User: The target is DUF192 domain-containing protein.

Target sequence: MRAFFAAALLTLAAPPFAVSAEPMGRAQSLASQPLAIRSGGTVHRFHVEVARTAQEQTTGLMFRRALAGDRGMIFPMQPPRFASFWMKNTLIPLDLLFLRDGGTISSIAPMATPLSLAPIDSIEPVVAVLELKGGEAARRGIKPGDVVTWQASPLRERPDKG

Starting minibinder: MKKKKYEFTLPSGKKYSFEIEPDEDDPDMARVISFTENGSSEMLMPPEEAEKFLERVKKKALKLDE

Backbone model:
């Protein structure tokens, strides 16, 4: 019994054994905004949740059972940096799109494997990472070099103190 | 684990600075903090992966420096 208790924690950033902690955590729900990807002569429109804080970015799309093909999550980074992501506690396959300054797609990691702890890295410093339903980039013909536009974050984001 | 600094300078003179430290809330995780002249950012990963990640960053940064 106690061994499962310790393993089940998988240490999702530390429940201090607060009585309200869930064993595996729960999916988060974050504010969404419109996002567009221009690929050739086609504009693909999405509504993406924005993960801004370290805690929001660490949780990401963990525990989601489904993600619609026009939904996703964007992870803004300021200042730009090399990014490393994983699929820990992520139950569905995702496409990870790494965005360089200006919103141009630098690289795509398609169909990331659910639950994998293998790191998925950017090839250069990025201003954001965009996660979409796995296979969506290929289905839409979205490729490196395509341009993503969204409401850019740090200068327009109001600090949410509460 | 103990706080660790990881720094390197590219042939161009561009500098990278990182810190690896234990996460306050999860002792099995490390915080990797990237410092630039314009601020810092952080991410969480297992401690063993933190050093491997920074070695990969160094390789990529060297390729881009050309």
């Amino acid at each position: 019994m106690r061994a499962f208790f310790a393993a089940a924690l998988l240490t999702l950033a530390a429940p201090p054994f607060a009585v309200s902690a869930e064993p595996m955590g729960r999916a988060q729900s974050l504010a969404s905004q419109p996002l567009a990807i221009r690929s050739g002569g086609t504009v693909h429109r999405f509504h993406v949740e924005v993960a801004r804080t370290a805690q929001e970015q660490t949780t990401g799309l963990m525990f989601r059972r489904a993600l619609a093909g026009d939904r996703g999550m964007i992870f803004p980074m300021q200042p730009p940096r090399f990014a490393s992501f994983w699929m820990k506690n992520t139950l569905i396959p995702l496409d990870l799109l790494f965005l360089r300054d200006g919103g141009t797609i630098s690289s795509i990691a398609p169909m990331a494997t659910p639950l994998s702890l293998a790191p998925i890295d950017s090839i250069e410093p990025v201003v954001a990472v965009l996660e979409l339903k796995g296979g969506e980039a290929a289905r839409r013909g979205i490729k490196p070099g395509d341009v993503v536009t969204w409401q850019a974050s740090p200068l327009r984001e109001r600090p949410d103190k509460g | 684990m103990k706080k660790k600094k990881y720094e390197f300078t590219l042939p161009s003179g561009k500098k990278y600075s990182f810190e690896i430290e234990p996460d306050e809330d999860d002792p099995d995780m490390a915080r990797v903090i990237s410092f630039t002249e314009n601020g810092s950012s952080e991410m969480l990963m297992p401690p063993e992966e933190a050093e491997k990640f920074l070695e990969r960053v160094k390789k990529k940064a060297l390729k881009l420096d050309e």

Model: All structures and binding outcomes here are predictions from a model, and none is an experimental measurement.

User: The first round is L64I, in the binder's helix. What does it do?

Model: Leu64 rests against the target's Phe82 and Glu124. The mutation is predicted to be deleterious, so the starting design remains the parent. The variant cannot be placed reliably on the target. Isoleucine branches closer to the backbone, which may suit both the helix and this surface less well.

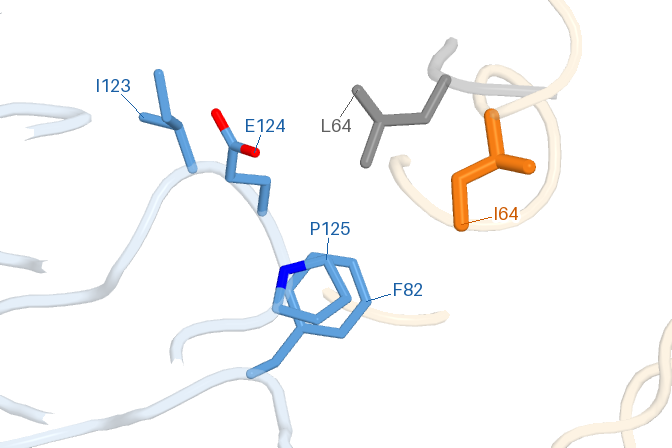
L64I on the parent's pose, with the old side chain gray, the new one orange, and target Phe82, Ile123, Glu124 and Pro125 blue. Throughout, dashed lines are the polar contacts of just the one model drawn; the text goes by what most predictions agree on, which may be fewer bonds.

User: What about M45V, in the fourth strand?

Model: Met45 only grazes target Ser84. Valine is predicted to be neutral and is not kept. It makes no lasting contact, but the binder shifts and its Met43 meets Ser84, perhaps making up for the small loss.

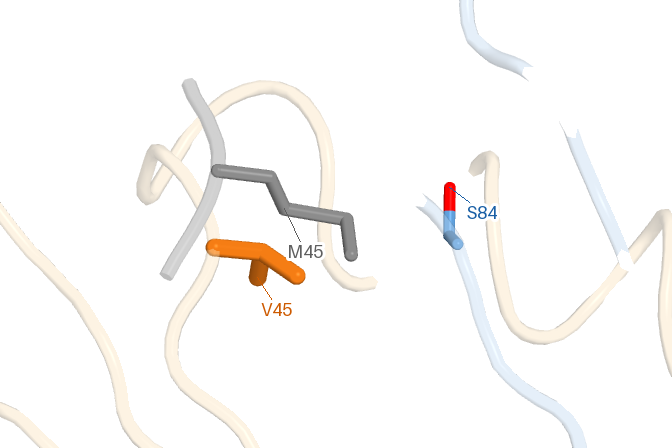
M45V beside target Ser84.

User: And R56I, in the helix?

Model: Arg56 lies against target Pro119 and forms a salt bridge with target Asp121. Predicted affinity is far lower with isoleucine, and no dependable pose emerges. A short, uncharged side chain cannot pair with aspartate, which probably accounts for part of the loss.

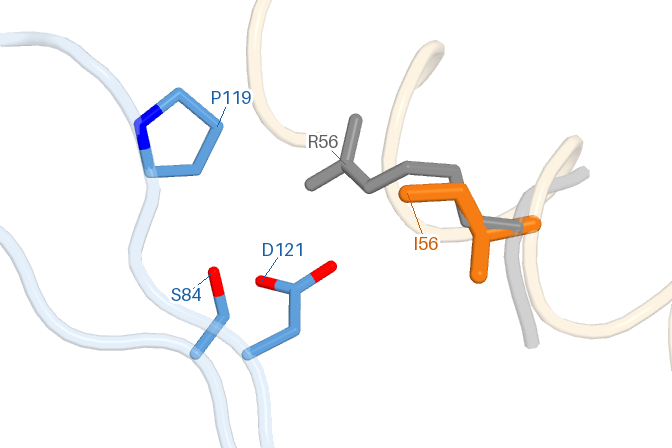
R56I on the parent's pose, near target Ser84, Pro119 and Asp121.

User: How does R56K compare with the parent?

Model: This replaces the same partner of target Pro119 and Asp121 with another positive residue. It is inferior by the score, and its placement is uncertain. Charge alone seems insufficient: the site may need arginine's reach and its flat guanidinium group, which can both pack and donate hydrogen bonds.

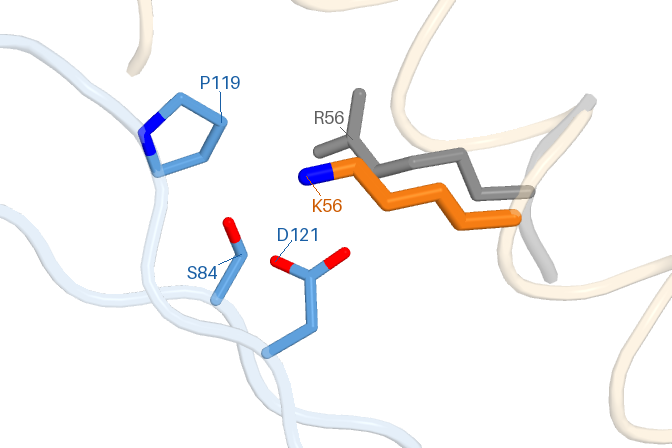
R56K on the parent's pose, near target Ser84, Pro119 and Asp121.

User: What happens with S12N?

Model: Ser12 sits in a binder loop with no consistent target contact. The predicted effect is negative. The model settles on no clear binding mode, and the contacts do not explain why.

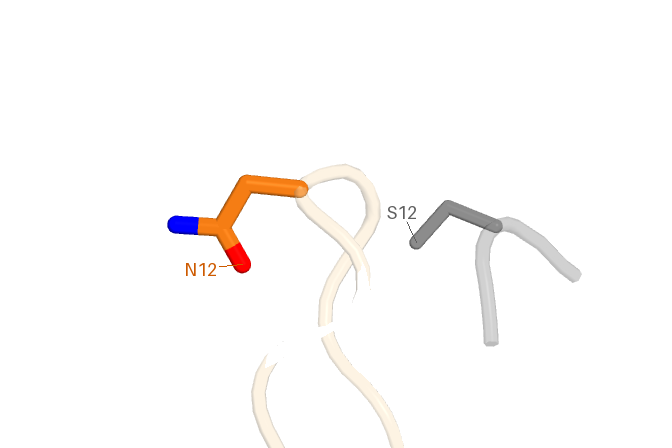
S12N on the parent's pose, with no target residue close enough to draw.

User: What does F53L do in the helix?

Model: Phe53 presses against the target's Phe82 and Ser84. Leucine is predicted to be strongly deleterious, and the variant has no reliable pose. Since leucine is also hydrophobic, the size and flat face of the ring probably matter.

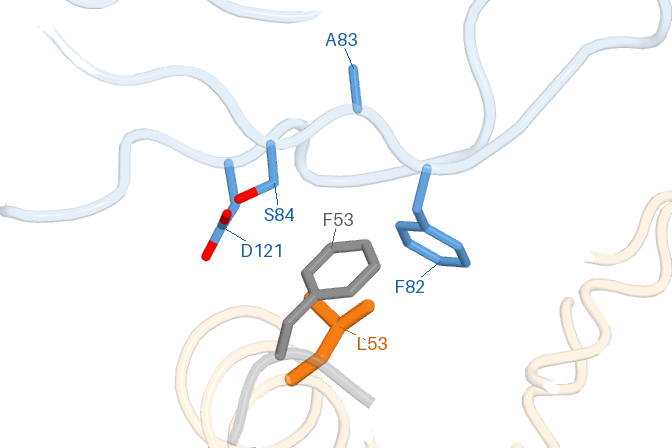
F53L near target Phe82, Ala83, Ser84 and Asp121.

User: And M43Q, in the fourth strand?

Model: Met43 lies along target Arg81. Glutamine is predicted to be beneficial, and this variant becomes the parent. Gln43 keeps that contact and adds hydrogen bonds to the backbone of target Phe82 and Ser84. Elsewhere, binder Ser41 gains a hydrogen bond to the backbone of target Pro79, while binder Met29 leaves target Trp86. An amide can both donate and accept hydrogen bonds, so it likely satisfies exposed backbone groups that methionine could not.

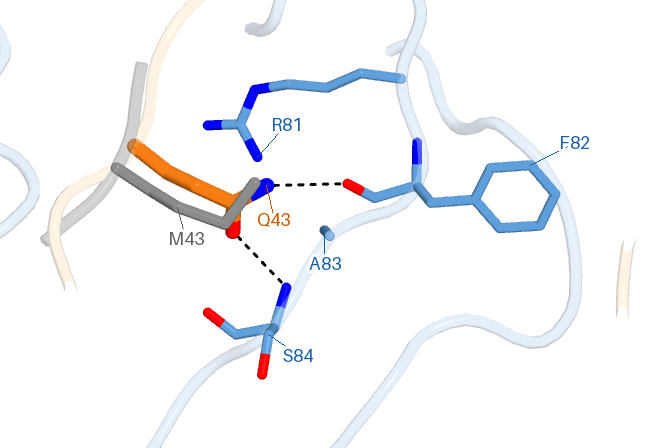
M43Q beside target Arg81, Phe82, Ala83 and Ser84.

User: How does N38Q fare on that parent?

Model: Asn38, in a loop, has no stable contact with the target. Predicted affinity is essentially unchanged, and the parent stays. The longer glutamine brushes target Pro79 and Pro80, apparently too lightly to matter.

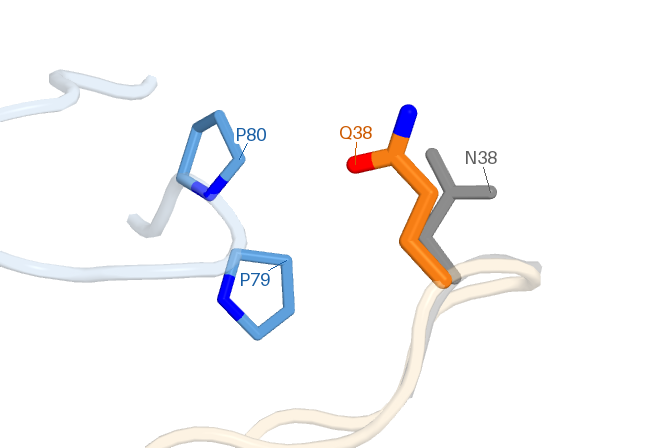
N38Q near target Pro79 and Pro80.

User: What about its neighbour, with G39I?

Model: Gly39 makes only faint contact with target Pro79. By the score, the variant is inferior. Ile39 meets target Pro125, but with the binder in a different pose. The loop may need glycine's flexibility, or the added bulk may favor a poorer arrangement.

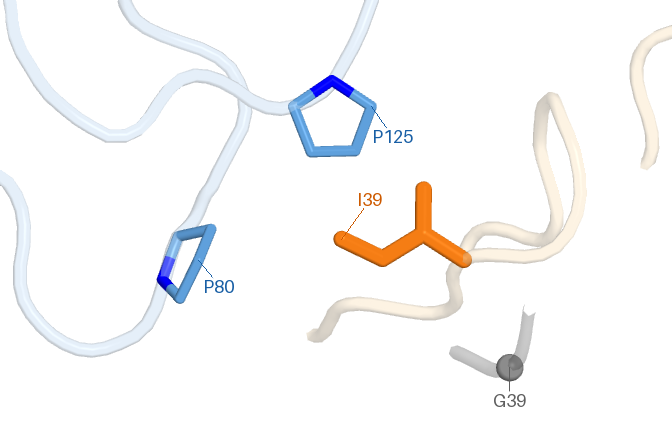
G39I with the parent laid onto the variant's pose, near target Pro80 and Pro125.

User: What comes of A61Y, in the helix?

Model: In this parent, Ala61 just reaches target Phe82. Tyrosine has a strongly negative predicted effect and leaves the pose unresolved. There is probably too little room for a large ring where the helix closes around Phe82.

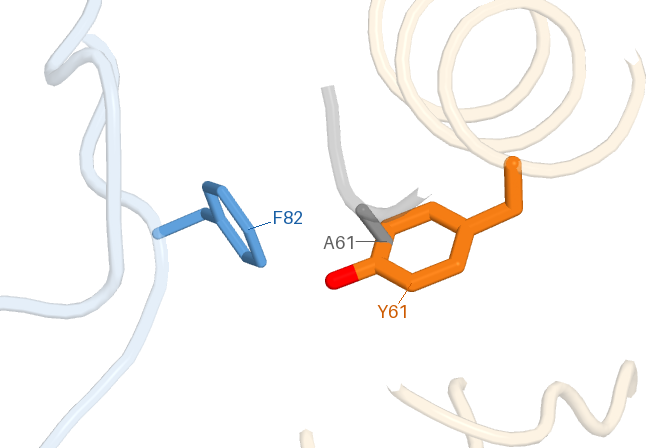
A61Y on the parent's pose, beside target Phe82.

User: And the loop mutation T36V?

Model: Thr36 sits against target Pro79. Predicted affinity is lower with valine. The proline contact survives, but binder Lys60 loses its hydrogen bond to the backbone of target Ser122. Valine has nearly threonine's shape, so the hydroxyl may help position the loop, though the link to that distant bond is unclear.

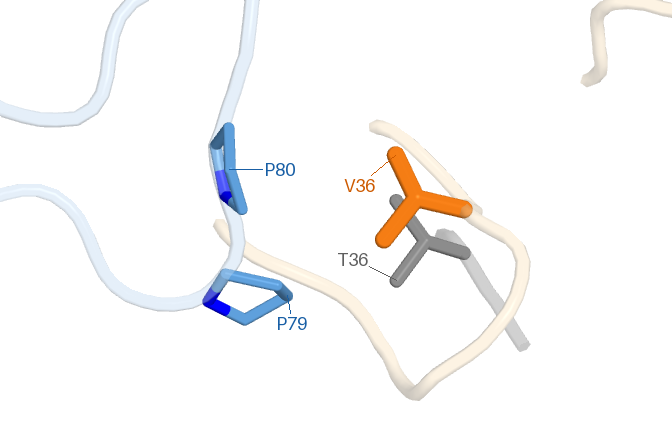
T36V near target Pro79 and Pro80.

User: What does F53L do now that Gln43 is present?

Model: Here Phe53 contacts target Phe82, Ala83 and Ser84. The variant is again far inferior by the score, with no trustworthy placement. The hydrogen bonds from binder Gln43 apparently cannot compensate for losing the ring.

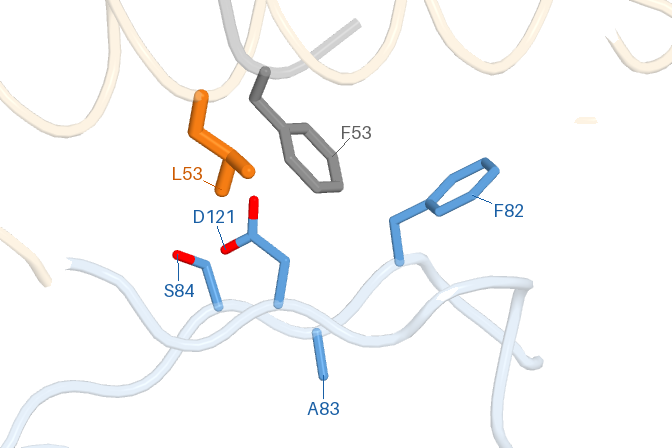
F53L in the Gln43 parent, near target Phe82, Ala83, Ser84 and Asp121.

User: How about L44M, in the fourth strand?

Model: Leu44 skims Thr58 in a target helix. This mutation is predicted to be neutral and is not carried forward. Methionine touches Thr58 just as lightly, suggesting that this peripheral spot hardly distinguishes the two hydrophobic side chains.

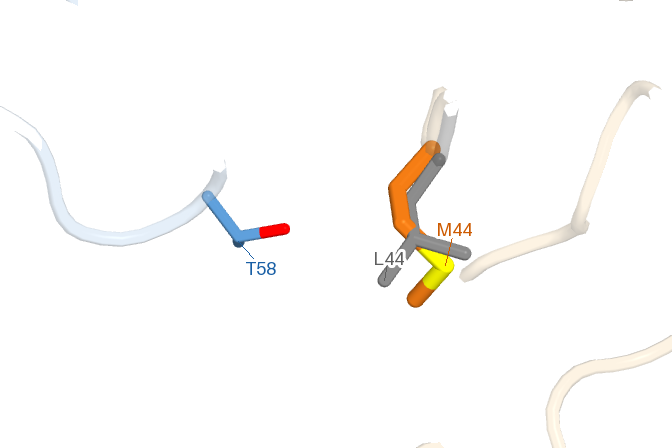
L44M beside target Thr58.

User: And S41D, on the same strand?

Model: Ser41 hydrogen-bonds to the backbone of target Pro79. Predicted affinity is higher with aspartate, making M43Q+S41D the parent. Asp41 gives up that bond, settles against target Gln78 and Arg81, and forms a salt bridge with the arginine. The gain likely comes from placing a negative charge beside a positive group that binder Gln43 already touches.

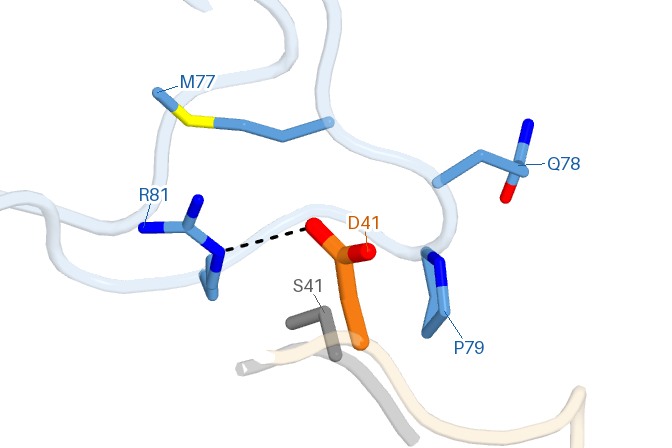
S41D among target Met77, Gln78, Pro79 and Arg81.

User: Back in the helix, what does L64K do?

Model: Leu64 still contacts target Phe82 and Glu124. The predicted effect is large and negative. Lys64 finds no steady partner, despite the nearby glutamate. The binder shifts, bringing its Leu10 onto target Phe82 and its Tyr16 against target Arg81, with a hydrogen bond from Tyr16 to the Phe82 backbone. Leucine's nonpolar contact may be what holds this end of the helix in place.

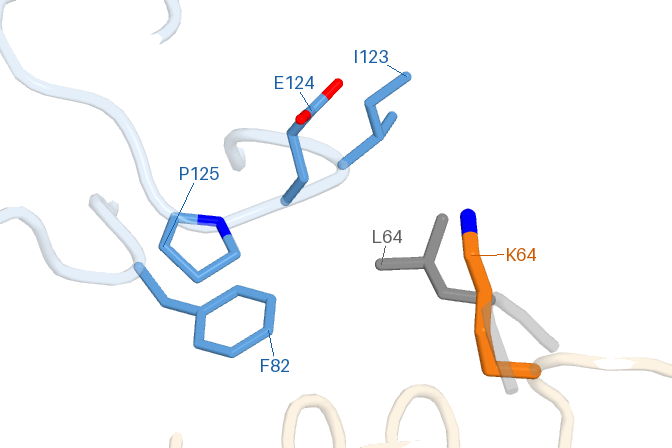
L64K near target Phe82, Ile123, Glu124 and Pro125.

User: What is the result for F53S?

Model: Phe53 covers target Phe82, Ala83 and Ser84. With serine, predicted affinity is much lower. Ser53 scarcely reaches Ser84, and the pose moves. Binder Asp41 stops packing against target Arg81, binder Glu42 loses its backbone hydrogen bond to that residue, and binder Gln43 loses its bond to the Phe82 backbone. Together with the leucine rounds, this suggests that the ring seats the binder so its strand can engage too.

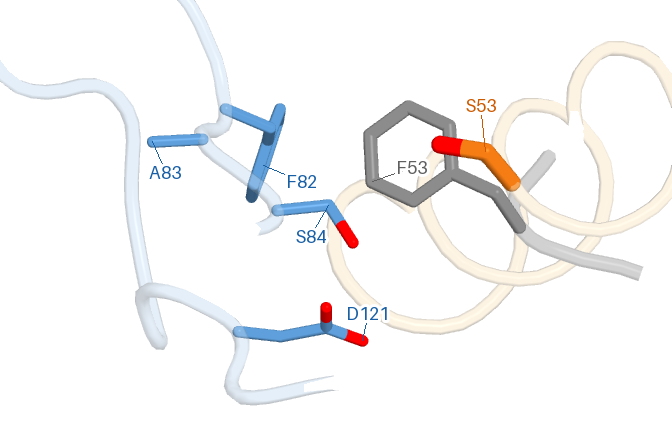
F53S near target Phe82, Ala83, Ser84 and Asp121.

User: And L64N?

Model: This replaces the leucine lying on target Phe82 and Glu124 with a small polar residue. It is predicted to be deleterious. Asn64 hydrogen-bonds to the backbone of target Ile123, while binder Glu42 loses contact with target Ala54. Given isoleucine and lysine as well, the position seems to want both leucine's shape and its nonpolar surface.

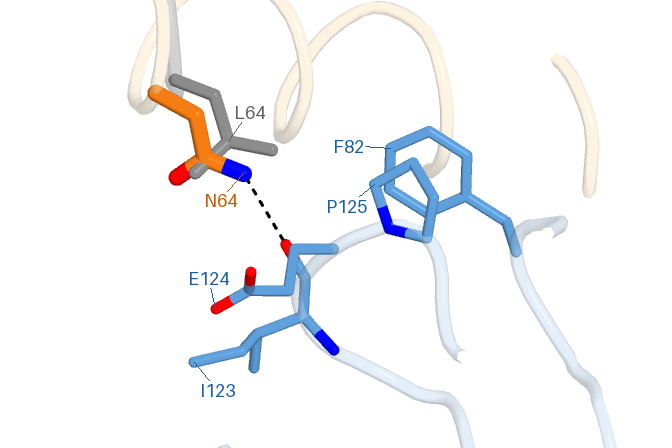
L64N near target Phe82, Ile123, Glu124 and Pro125.

User: How does K60Y, also in the helix, turn out?

Model: Lys60 touches target Phe82 and Ile123, forms a salt bridge with target Asp121, and hydrogen-bonds to the backbone of target Ser122. The predicted effect is positive, and the mutation joins the parent. Tyr60 lies against Phe82, Asp121 and Ile123 and hydrogen-bonds to Asp121, which binder Phe53 now also touches. The ring probably covers this hydrophobic patch better, while binder Arg56 still supplies a charged partner for the aspartate.

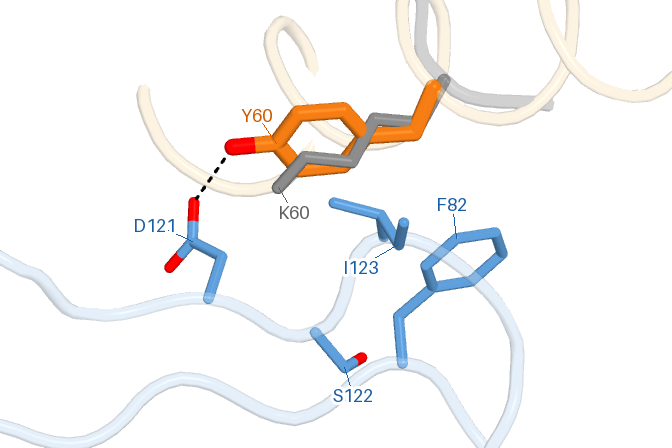
K60Y among target Phe82, Asp121, Ser122 and Ile123.

User: What about S40Y, in the fourth strand?

Model: Ser40 has only glancing contact with target Gln78 and Pro79. The variant is inferior to the parent by the score. Tyr40 reaches Arg158 and Pro159 near the target's C-terminus, a stretch that may be too mobile to reward the contact.

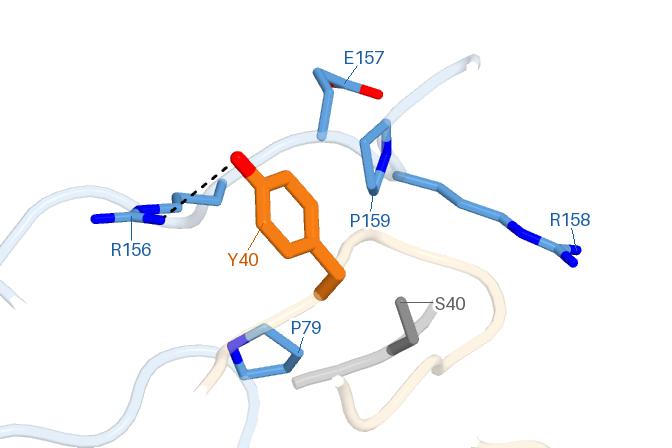
S40Y near target Pro79, Arg156, Glu157, Arg158 and Pro159.

User: Which design is best overall?

Model: It is M43Q+S41D+K60Y, with a confidently modelled interface and far higher predicted affinity than the start.

Its sequence: MKKKKYEFTLPSGKKYSFEIEPDEDDPDMARVISFTENGSDEQLMPPEEAEKFLERVKKYALKLDE

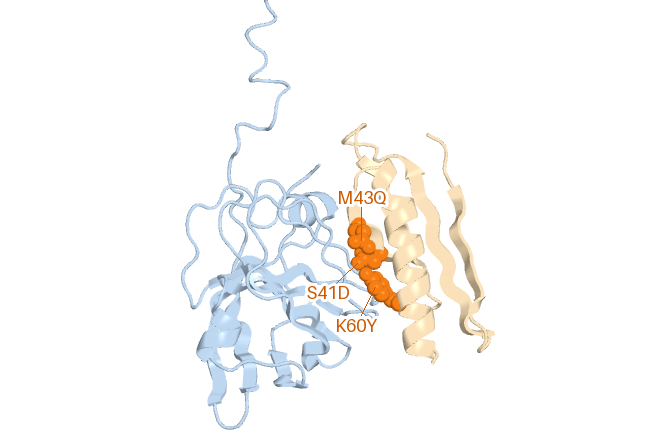
The final complex, with the target pale blue, the binder pale orange, and the side chains from M43Q+S41D+K60Y as orange spheres.

User: What does this target want from a binder?

Model: The predictions favor a binder that grips two target loops, around Phe82 and Asp121. On the binder's helix, that means aromatic rings at Phe53 and Tyr60, with Val57 joining them against target Phe82. It also means Arg56 paired with target Asp121, and Leu64 against target Glu124. On the binder's fourth strand, the preference is polar: acidic Asp41 for target Arg81, and the Gln43 amide for the backbone of target Phe82 and Ser84.

The predictions disfavor shrinking binder Phe53, replacing Arg56 even with lysine, or swapping Leu64 for polar or beta-branched residues. They also argue against bulk at binder positions 39, 40 and 61, and for keeping binder Thr36 and Ser12. Conservative mutations at binder positions 38, 44 and 45 make little predicted difference.